Interviewer: A tryptophan stands out from a helix in this site on the target, a fungal cytochrome c oxidase subunit. A nanobody is set against it, and both chains are numbered sequentially, without antibody numbering.

The target is: MSDIKIETAPFDARFPHTNQTKHCWQNYVDYNKCITKNGEDFPACQQFFKAYRSLCPAEWTTKWDDAKDNGVLPFNLKP

The starting nanobody is: EVQLVESGGGVVQPGGSLRLSCVASRIISEFSMFAWYRQTPGNQRDWLATIVMADYTFYADSVKGRFTVSRDNAKNTVYLQMNSLRPEDTALYYCRDLWDNYWGQGTLVTVSS

In silico complex, binder last:
């Protein structure tokens, strides 16, 4: 088990690993729930913002933001 | 590009159940965000439910608790299970790929005695 983990196929941002996709989405959800509860500038929500900006392709978050703005992803529900 | 085909519509009595299917032509992560809508004559399409990836679901208040959206990964199919149907649920039902903004042709559901 030396250093063979380096030989995996190049990462394709269009088809991320399922775990990374769920992790990206979970932070996006946590951010949106946090700001819904606490306000958009609440400092404690920023950990989720920074996380999903790091984990998620911008194209995805743009699509999710559009869906949210059109009312088909309602994050304003109680936790 | 994505092609969507709905099926499962039909005539059912009030209180009955139907399961609609939406088969997508691709099995890739880009269309892991699907929604169901319905349309009555003379009205805009109303959003009913959204599924994101395999298991994150959202519902309009009008159908929450009666409708369930789900996915069968092996068949690349999204479902809408409709229970406790009412005459006002009579509509043309569409699935939509929210990622690429494609619509299916619709499947008609009629709830009448």
């Amino acid at each position: 088990m030396s250093d063979i983990k380096i030989e995996t196929a190049p990462f394709d941002a269009r088809f991320p690993h399922t775990n990374q996709t769920k992790h990206c989405w979970q932070n996006y959800v946590d951010y949106n729930k946090c700001i819904t509860k606490n306000g958009e500038d609440f400092p404690a929500c920023q950990q989720f913002f920074k996380a999903y900006r790091s984990l998620c392709p911008a194209e995805w978050t743009t699509k999710w933001d559009d869906a949210k703005d059109n009312g088909v992803l309602p994050f304003n529900l109680k936790p | 590009e994505v092609q969507l085909v709905e099926s499962g519509g039909g005539v059912v009595q009030p209180g009955g159940s139907l399961r609609l299917s939406c088969v997508a032509s691709r099995i890739i992560s880009e269309f892991s965000m699907f929604a169901w809508y319905r349309q009555t004559p003379g009205n805009q399409r109303d959003w009913l439910a959204t599924i994101v990836m395999a298991d994150y679901t959202f519902y309009a208040d009008s159908v929450k608790g009666r409708f369930t959206v789900s996915r069968d990964n092996a068949k690349n199919t999204v479902y809408l299970q409709m229970n406790s149907l009412r005459p006002e649920d009579t509509a043309l039902y569409y699935c939509r790929d929210l990622w690429d903004n494609y619509w299916g042709q619709g499947t008609l559901v009629t709830v009448s005695s």

How do they meet?

Designer: Structures and binding effects here are a model's informed guesses, not measurements. That tryptophan is the target's Trp25, surrounded by binder CDR2 residues Val52, Met53, Tyr56 and Phe58. Binder Met33 and Trp99 lie along the target helix bearing Trp60, Lys63 and Trp64, while binder Trp47, Thr50 and Leu98 meet the target loop at Val72. This design is the first reference, and only a mutant that improves on the reference replaces it.

Interviewer: Gain, loss or no change from E30D+Y56F+F58H+L98I?

Designer: A large predicted loss. In the reference, binder Phe58 bridges target Trp25 and the Leu73–Phe75 loop. Histidine is more polar, which may suit that greasy spot poorly, but the mutant has no reliable pose and no single mutation can be blamed.

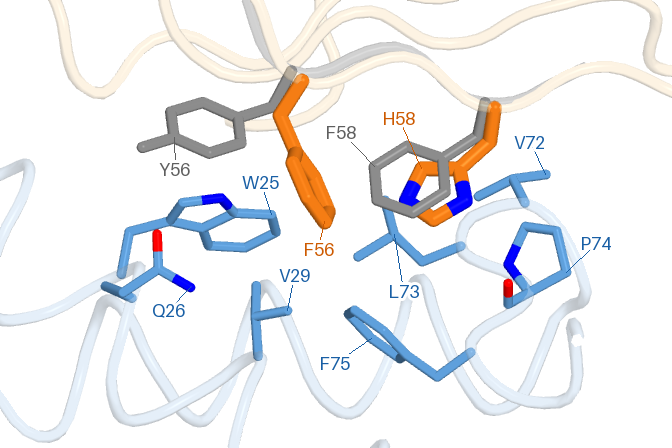
F58H and Y56F overlaid on the reference pose near Trp25 and Leu73–Phe75, with old side chains gray, new ones orange and target residues blue. Only one of the repeated predictions is pictured each time, with dashes for its possible hydrogen bonds; the description keeps to bonds found in a majority of the models.

Interviewer: Can you tell me how binding shifts, if at all, with V52N+Y56M+F58W+W99Y?

Designer: The prediction shifts sharply downward, with no dependable placement. Three binder side chains touching target Trp25 change together, plausibly spoiling the fit around its ring.

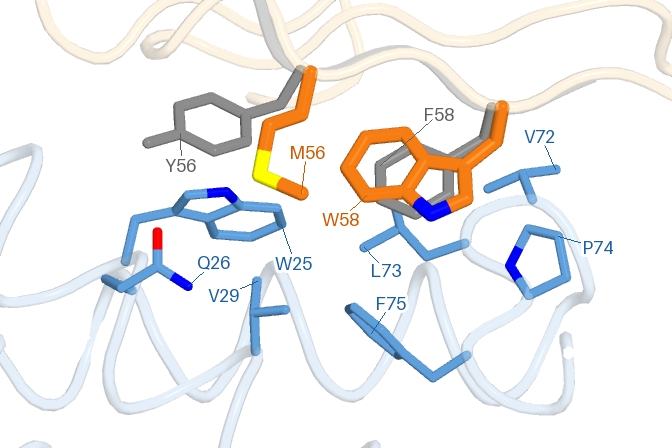
F58W and Y56M overlaid on the reference pose near target Trp25 and Leu73–Phe75.

Interviewer: How does Y56T+L98N change affinity?

Designer: It probably leaves it about unchanged in the model. Binder Thr56 keeps tyrosine's contact with target Trp25 and adds a hydrogen bond to it. In CDR3, Asn98 only grazes target Val72, where leucine rested. The effects may cancel, or both may be small.

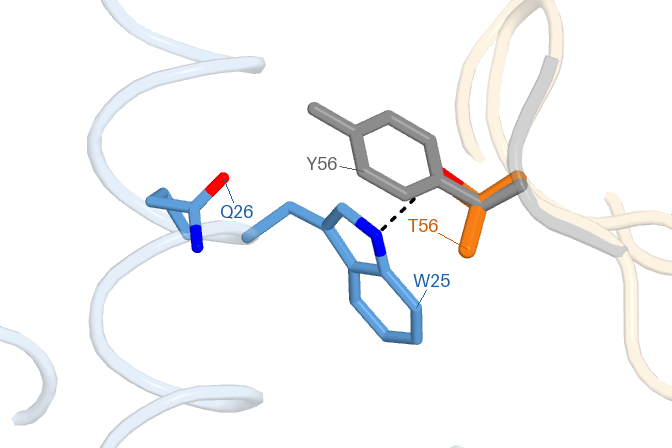
Y56T beside target Trp25 and Gln26.

Interviewer: Does I28V+T50W+Y56F+F58I impair binding?

Designer: Yes, severely, by prediction, and no credible pose emerges. Binder Thr50 hydrogen-bonds to the backbone of target Val72. Tryptophan removes its hydroxyl and adds bulk, though the other mutations could matter as much.

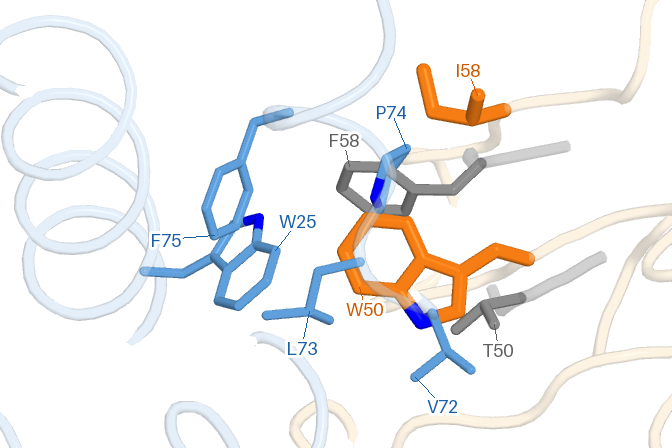
F58I and T50W near target Trp25 and Val72–Phe75.

Interviewer: Gain, loss or no change from W99F?

Designer: No real change is predicted. At this CDR3 position, phenylalanine still lies against target Trp60, Lys63 and Trp64. The backbone hydrogen bond to Lys63 also survives, so a smaller ring seems sufficient here.

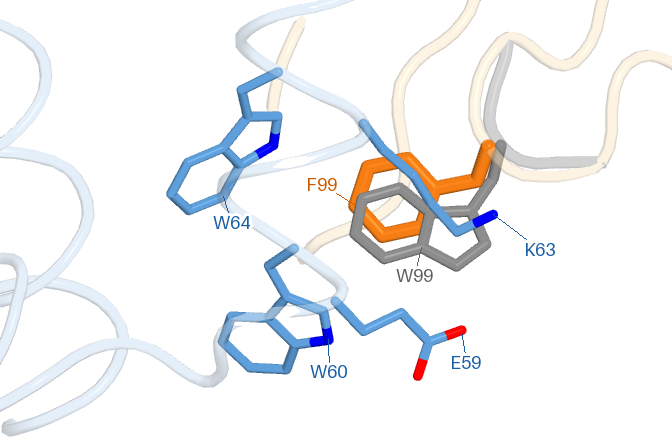
W99F beside target Glu59, Trp60, Lys63 and Trp64.

Interviewer: How does binding shift with F58L?

Designer: Far downward in the model, which no longer settles on a pose. Leucine is still hydrophobic, so greasiness alone appears insufficient. The gap between target Trp25 and Leu73–Phe75 probably needs the particular size and flat shape of phenylalanine.

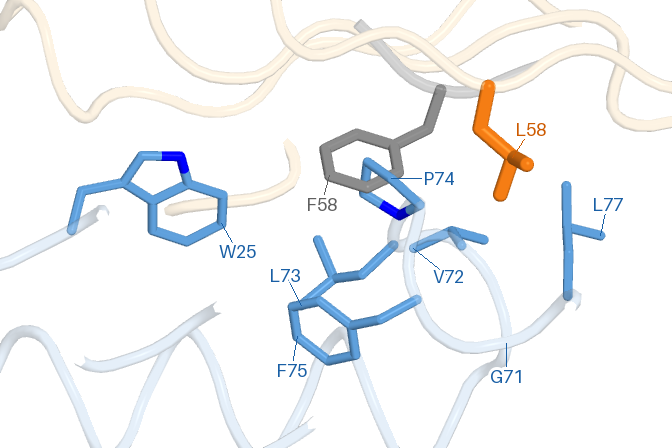
F58L near target Trp25 and the Gly71–Phe75 loop.

Interviewer: What does E30Q do to affinity?

Designer: Predicted affinity stays about level. Neither side chain at this CDR1 position makes lasting contact with the target. Binder Trp99 loses touch with target Trp64, at no evident cost.

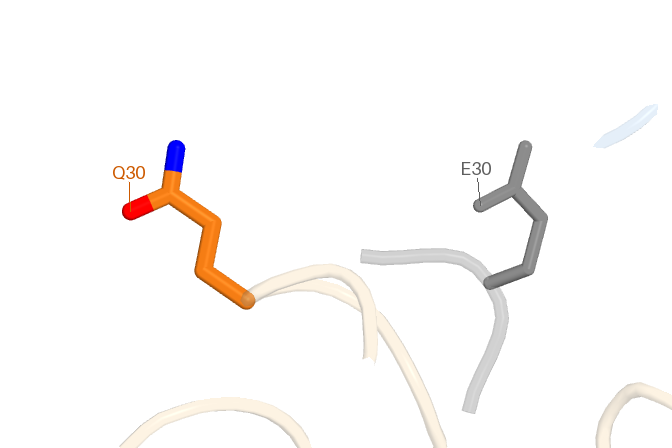
E30Q with the old binder overlaid on the new pose and no target residue near enough to draw.

Interviewer: Does A54E impair binding?

Designer: No, predicted binding is left intact. Like alanine, this CDR2 glutamate has no steady partner. Elsewhere, binder Glu30 gains a hydrogen bond to target Thr21 and binder Tyr56 reaches target Lys22, without a clear benefit. The starting design remains the reference.

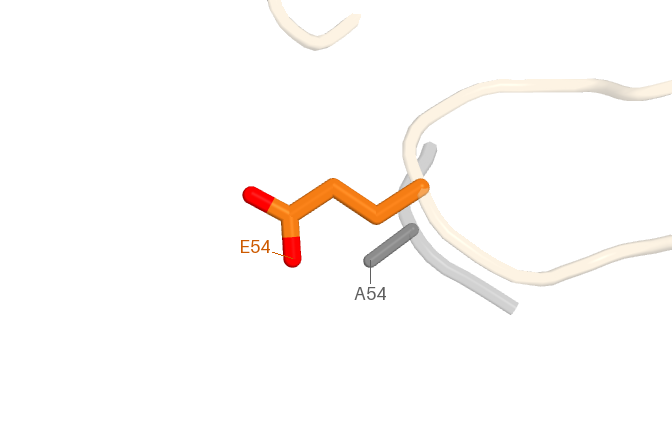
A54E, with no target residue near enough to draw.

Interviewer: Gain, loss or no change from M53I+Y56S?

Designer: A predicted gain, and this becomes the reference. Binder Met53 touched only target Trp25, whereas branched Ile53 also reaches Thr21 and Trp64. Binder Ser56 stays against Trp25 and hydrogen-bonds to it. Meanwhile, binder Trp99 trades target Trp64 for Glu59. Fuller packing and the new bond may both help, but their shares are unknown.

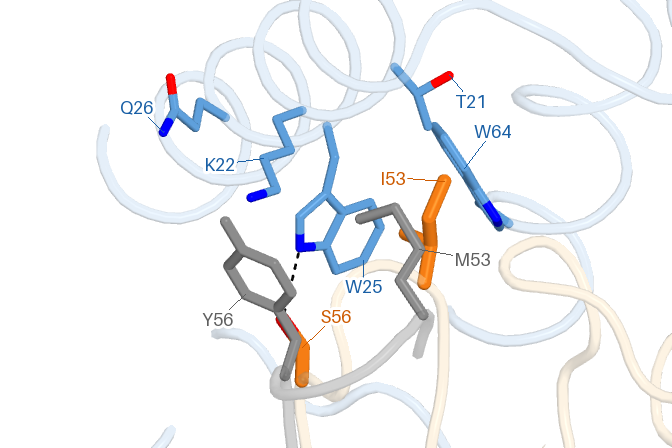
M53I and Y56S among target Thr21, Trp25 and Trp64.

Interviewer: Which way does binding shift with F31E+V52L?

Designer: Steeply downward, the model suggests, with no trustworthy pose. In CDR1, Phe31 contacts target Pro16, Thr21 and Trp60, and glutamate brings charge to that largely nonpolar patch. Leucine at binder position 52 could also crowd target Trp25.

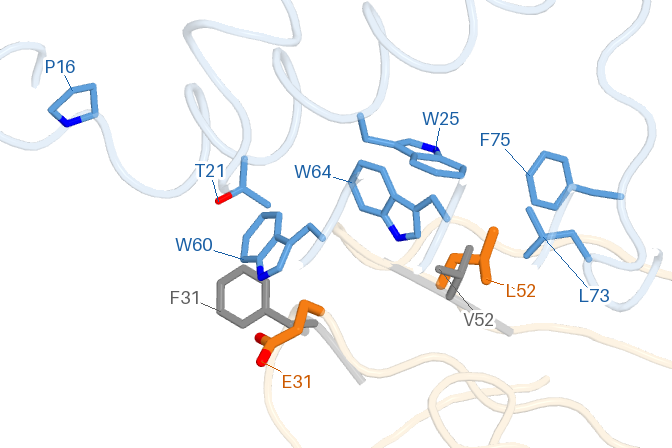
F31E and V52L near target Pro16, Thr21, Trp25 and Trp60.

Interviewer: How does F31V change affinity?

Designer: It probably raises the modelled affinity, making this the reference. Valine keeps only the contact with target Trp60, while binder Glu30 gains a hydrogen bond to target Thr21. A compact nonpolar residue may let CDR1 sit more comfortably despite covering less surface.

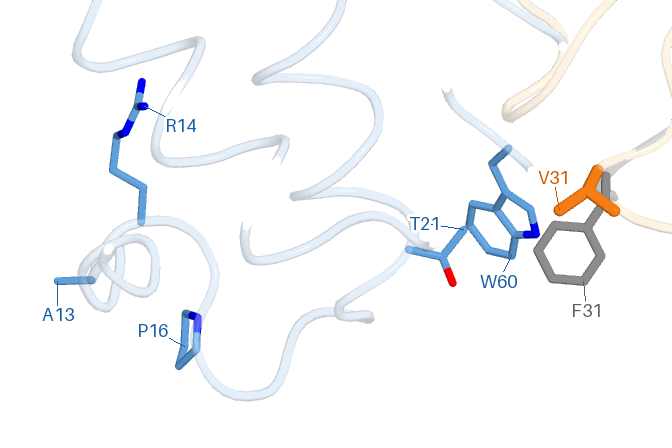
F31V near target Pro16, Thr21 and Trp60.

Interviewer: Does E30D+W99F impair binding?

Designer: Yes, predicted binding is impaired. The shorter binder Asp30 loses the bond to target Thr21 and only brushes His17 and Thr18. Binder Phe99 keeps target Trp60 and Lys63 but misses Glu59. Either loss could count, and binder Met33 reaching target Ala67 does not compensate.

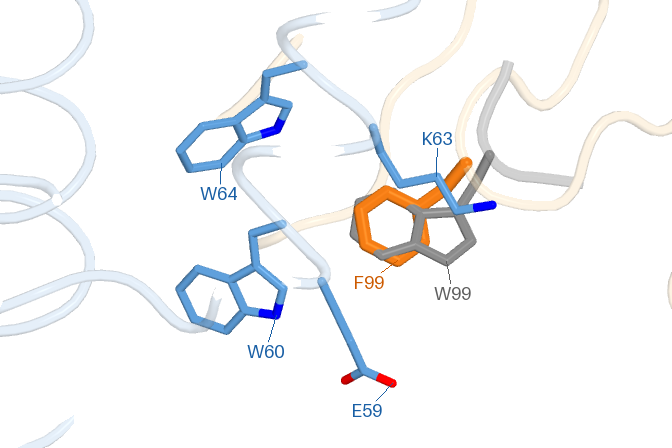
W99F beside target Glu59, Trp60, Lys63 and Trp64.

Interviewer: Gain, loss or no change from T50Y+I53V+A54R+L98M?

Designer: A heavy predicted loss, leaving no convincing pose. A large ring again replaces binder Thr50 beside the backbone of target Val72, and valine trims binder Ile53 where it meets the tryptophans. Both are suspects, but neither is isolated.

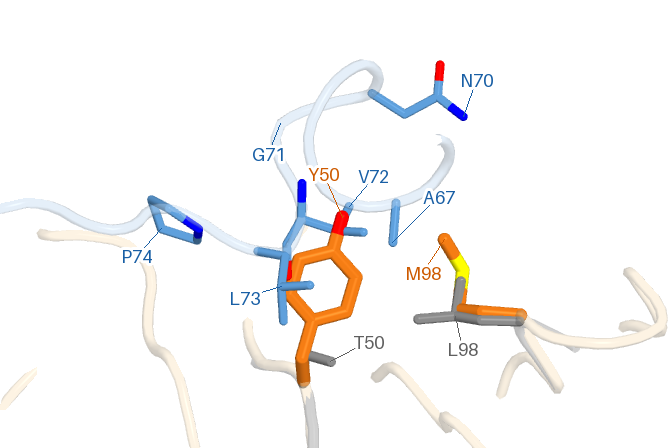
T50Y and L98M overlaid on the reference pose near target Ala67 and Asn70–Pro74.

Interviewer: Can you say how binding shifts with S56Y+W99L?

Designer: It shifts far downward in the prediction, and the nanobody moves. Binder Tyr56 touches target Lys22, Trp25 and Gln26, hydrogen-bonding to Gln26 instead of Trp25. Binder Leu99 meets only target Trp64, losing the backbone bond to Lys63. Binder Met33 and Trp47 change partners too. Since earlier designs tolerate Tyr56, losing the ring at 99 is the likelier cause.

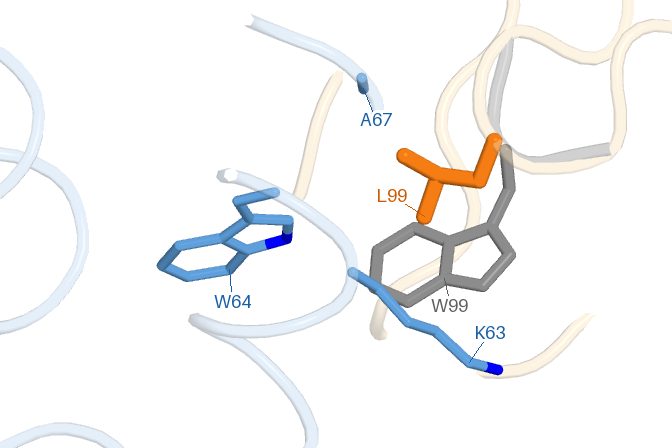
W99L near target Lys63, Trp64 and Ala67, with the old binder overlaid on the new pose.

Interviewer: What does V31I+T50A do to affinity?

Designer: It probably lowers it greatly, and the model finds no firm placement. Isoleucine adds just one carbon beside target Trp60, whereas alanine removes the hydroxyl facing the backbone of target Val72. I suspect the latter, though they change together.

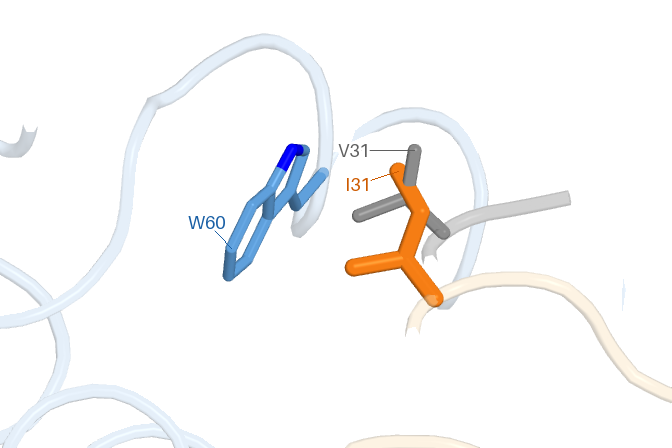
V31I beside target Trp60.

Interviewer: Does I28L+E30D+F34M+A54E impair binding?

Designer: No, it improves predicted binding and becomes the reference. Binder Ala54 only skimmed target Trp25, while Glu54 lies against both Trp25 and Lys22, whose positive charge may suit it. Binder Met33 picks up target Ala67. Binder Leu28, Asp30 and Met34 make no steady target contact, so position 30's bond to Thr21 appears dispensable. A54E alone was neutral earlier, so it cannot simply take the credit.

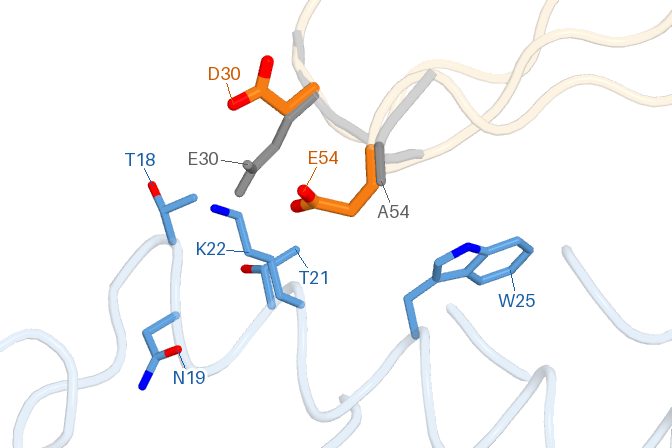
A54E and E30D near target Thr21, Lys22 and Trp25.

Interviewer: Gain, loss or no change from W99F on this reference?

Designer: A predicted loss. Phenylalanine keeps target Trp60 and the backbone bond to Lys63 but misses Glu59, and binder Ile53 loses contact with Trp60. In the starting design, where this swap is neutral, Trp99 does not reach Glu59. The larger ring seems to matter once it does.

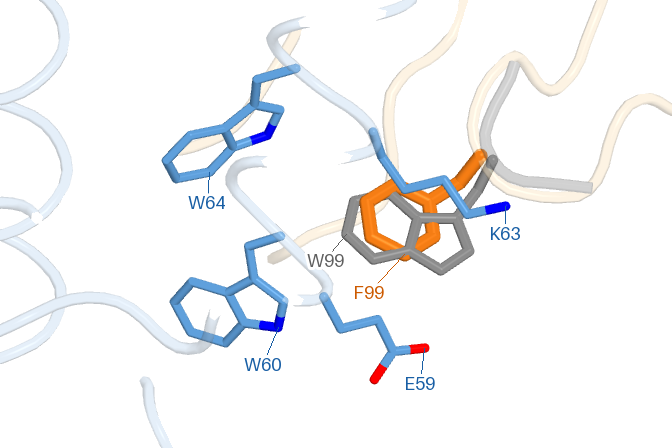
W99F beside target Glu59, Trp60, Lys63 and Trp64.

Interviewer: How does binding shift with V52F+I53W+E54D+F58Y?

Designer: Strongly downward by prediction, without a reliable pose. Binder Ile53 nestles among target Thr21, Trp25, Trp60 and Trp64, with binder Val52 also against Trp25. Large rings may overfill that space, although the shortened acid at 54 or the added hydroxyl at 58 could contribute.

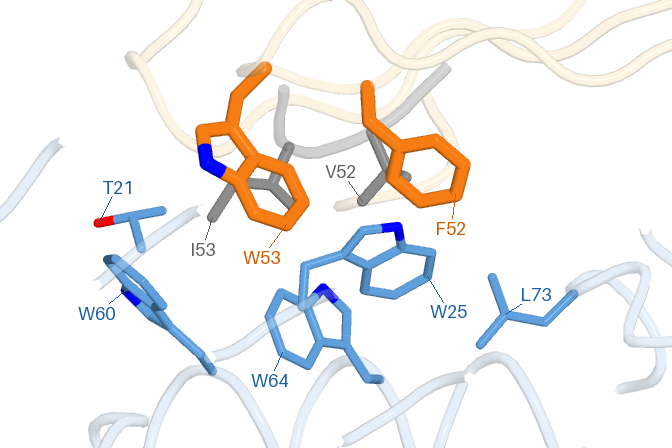
I53W and V52F near target Thr21, Trp25, Trp60 and Trp64.

Interviewer: Which design comes out best overall?

Designer: The one carrying I28L+E30D+F31V+F34M+M53I+A54E+Y56S. It is predicted to bind far better than the start, with moderate confidence in its interface.

Its sequence is: EVQLVESGGGVVQPGGSLRLSCVASRILSDVSMMAWYRQTPGNQRDWLATIVIEDSTFYADSVKGRFTVSRDNAKNTVYLQMNSLRPEDTALYYCRDLWDNYWGQGTLVTVSS

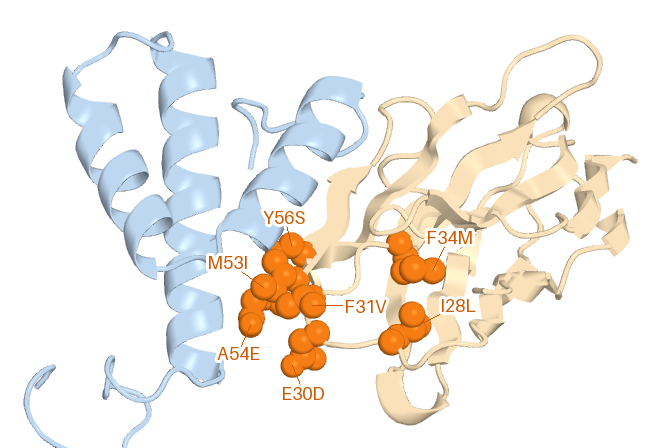
The final complex, with the target pale blue, the binder pale orange and side chains that differ from the start as orange spheres.

Interviewer: What does this target want from a binder?

Designer: The predictions favor a close-fitting collar around target Trp25: compact, branched Val52 and Ile53, a small hydroxyl residue at 56, and Glu54 toward target Lys22. Above all, they favor binder Phe58 between Trp25 and the Leu73–Phe75 loop.

Along the target's Glu59–Ala67 helix, they favor small, nonpolar Val31 and the broad ring of Trp99, with its backbone bond to Lys63, alongside the unvaried Met33. At target Val72, the best design keeps binder Thr50's hydrogen bond, flanked by Trp47 and Leu98.

They argue against replacing Phe58 or shrinking Trp99. Replacing Thr50, adding bulk at 52 or 53 and putting charge at 31 also look risky, although that evidence comes only from combined mutations.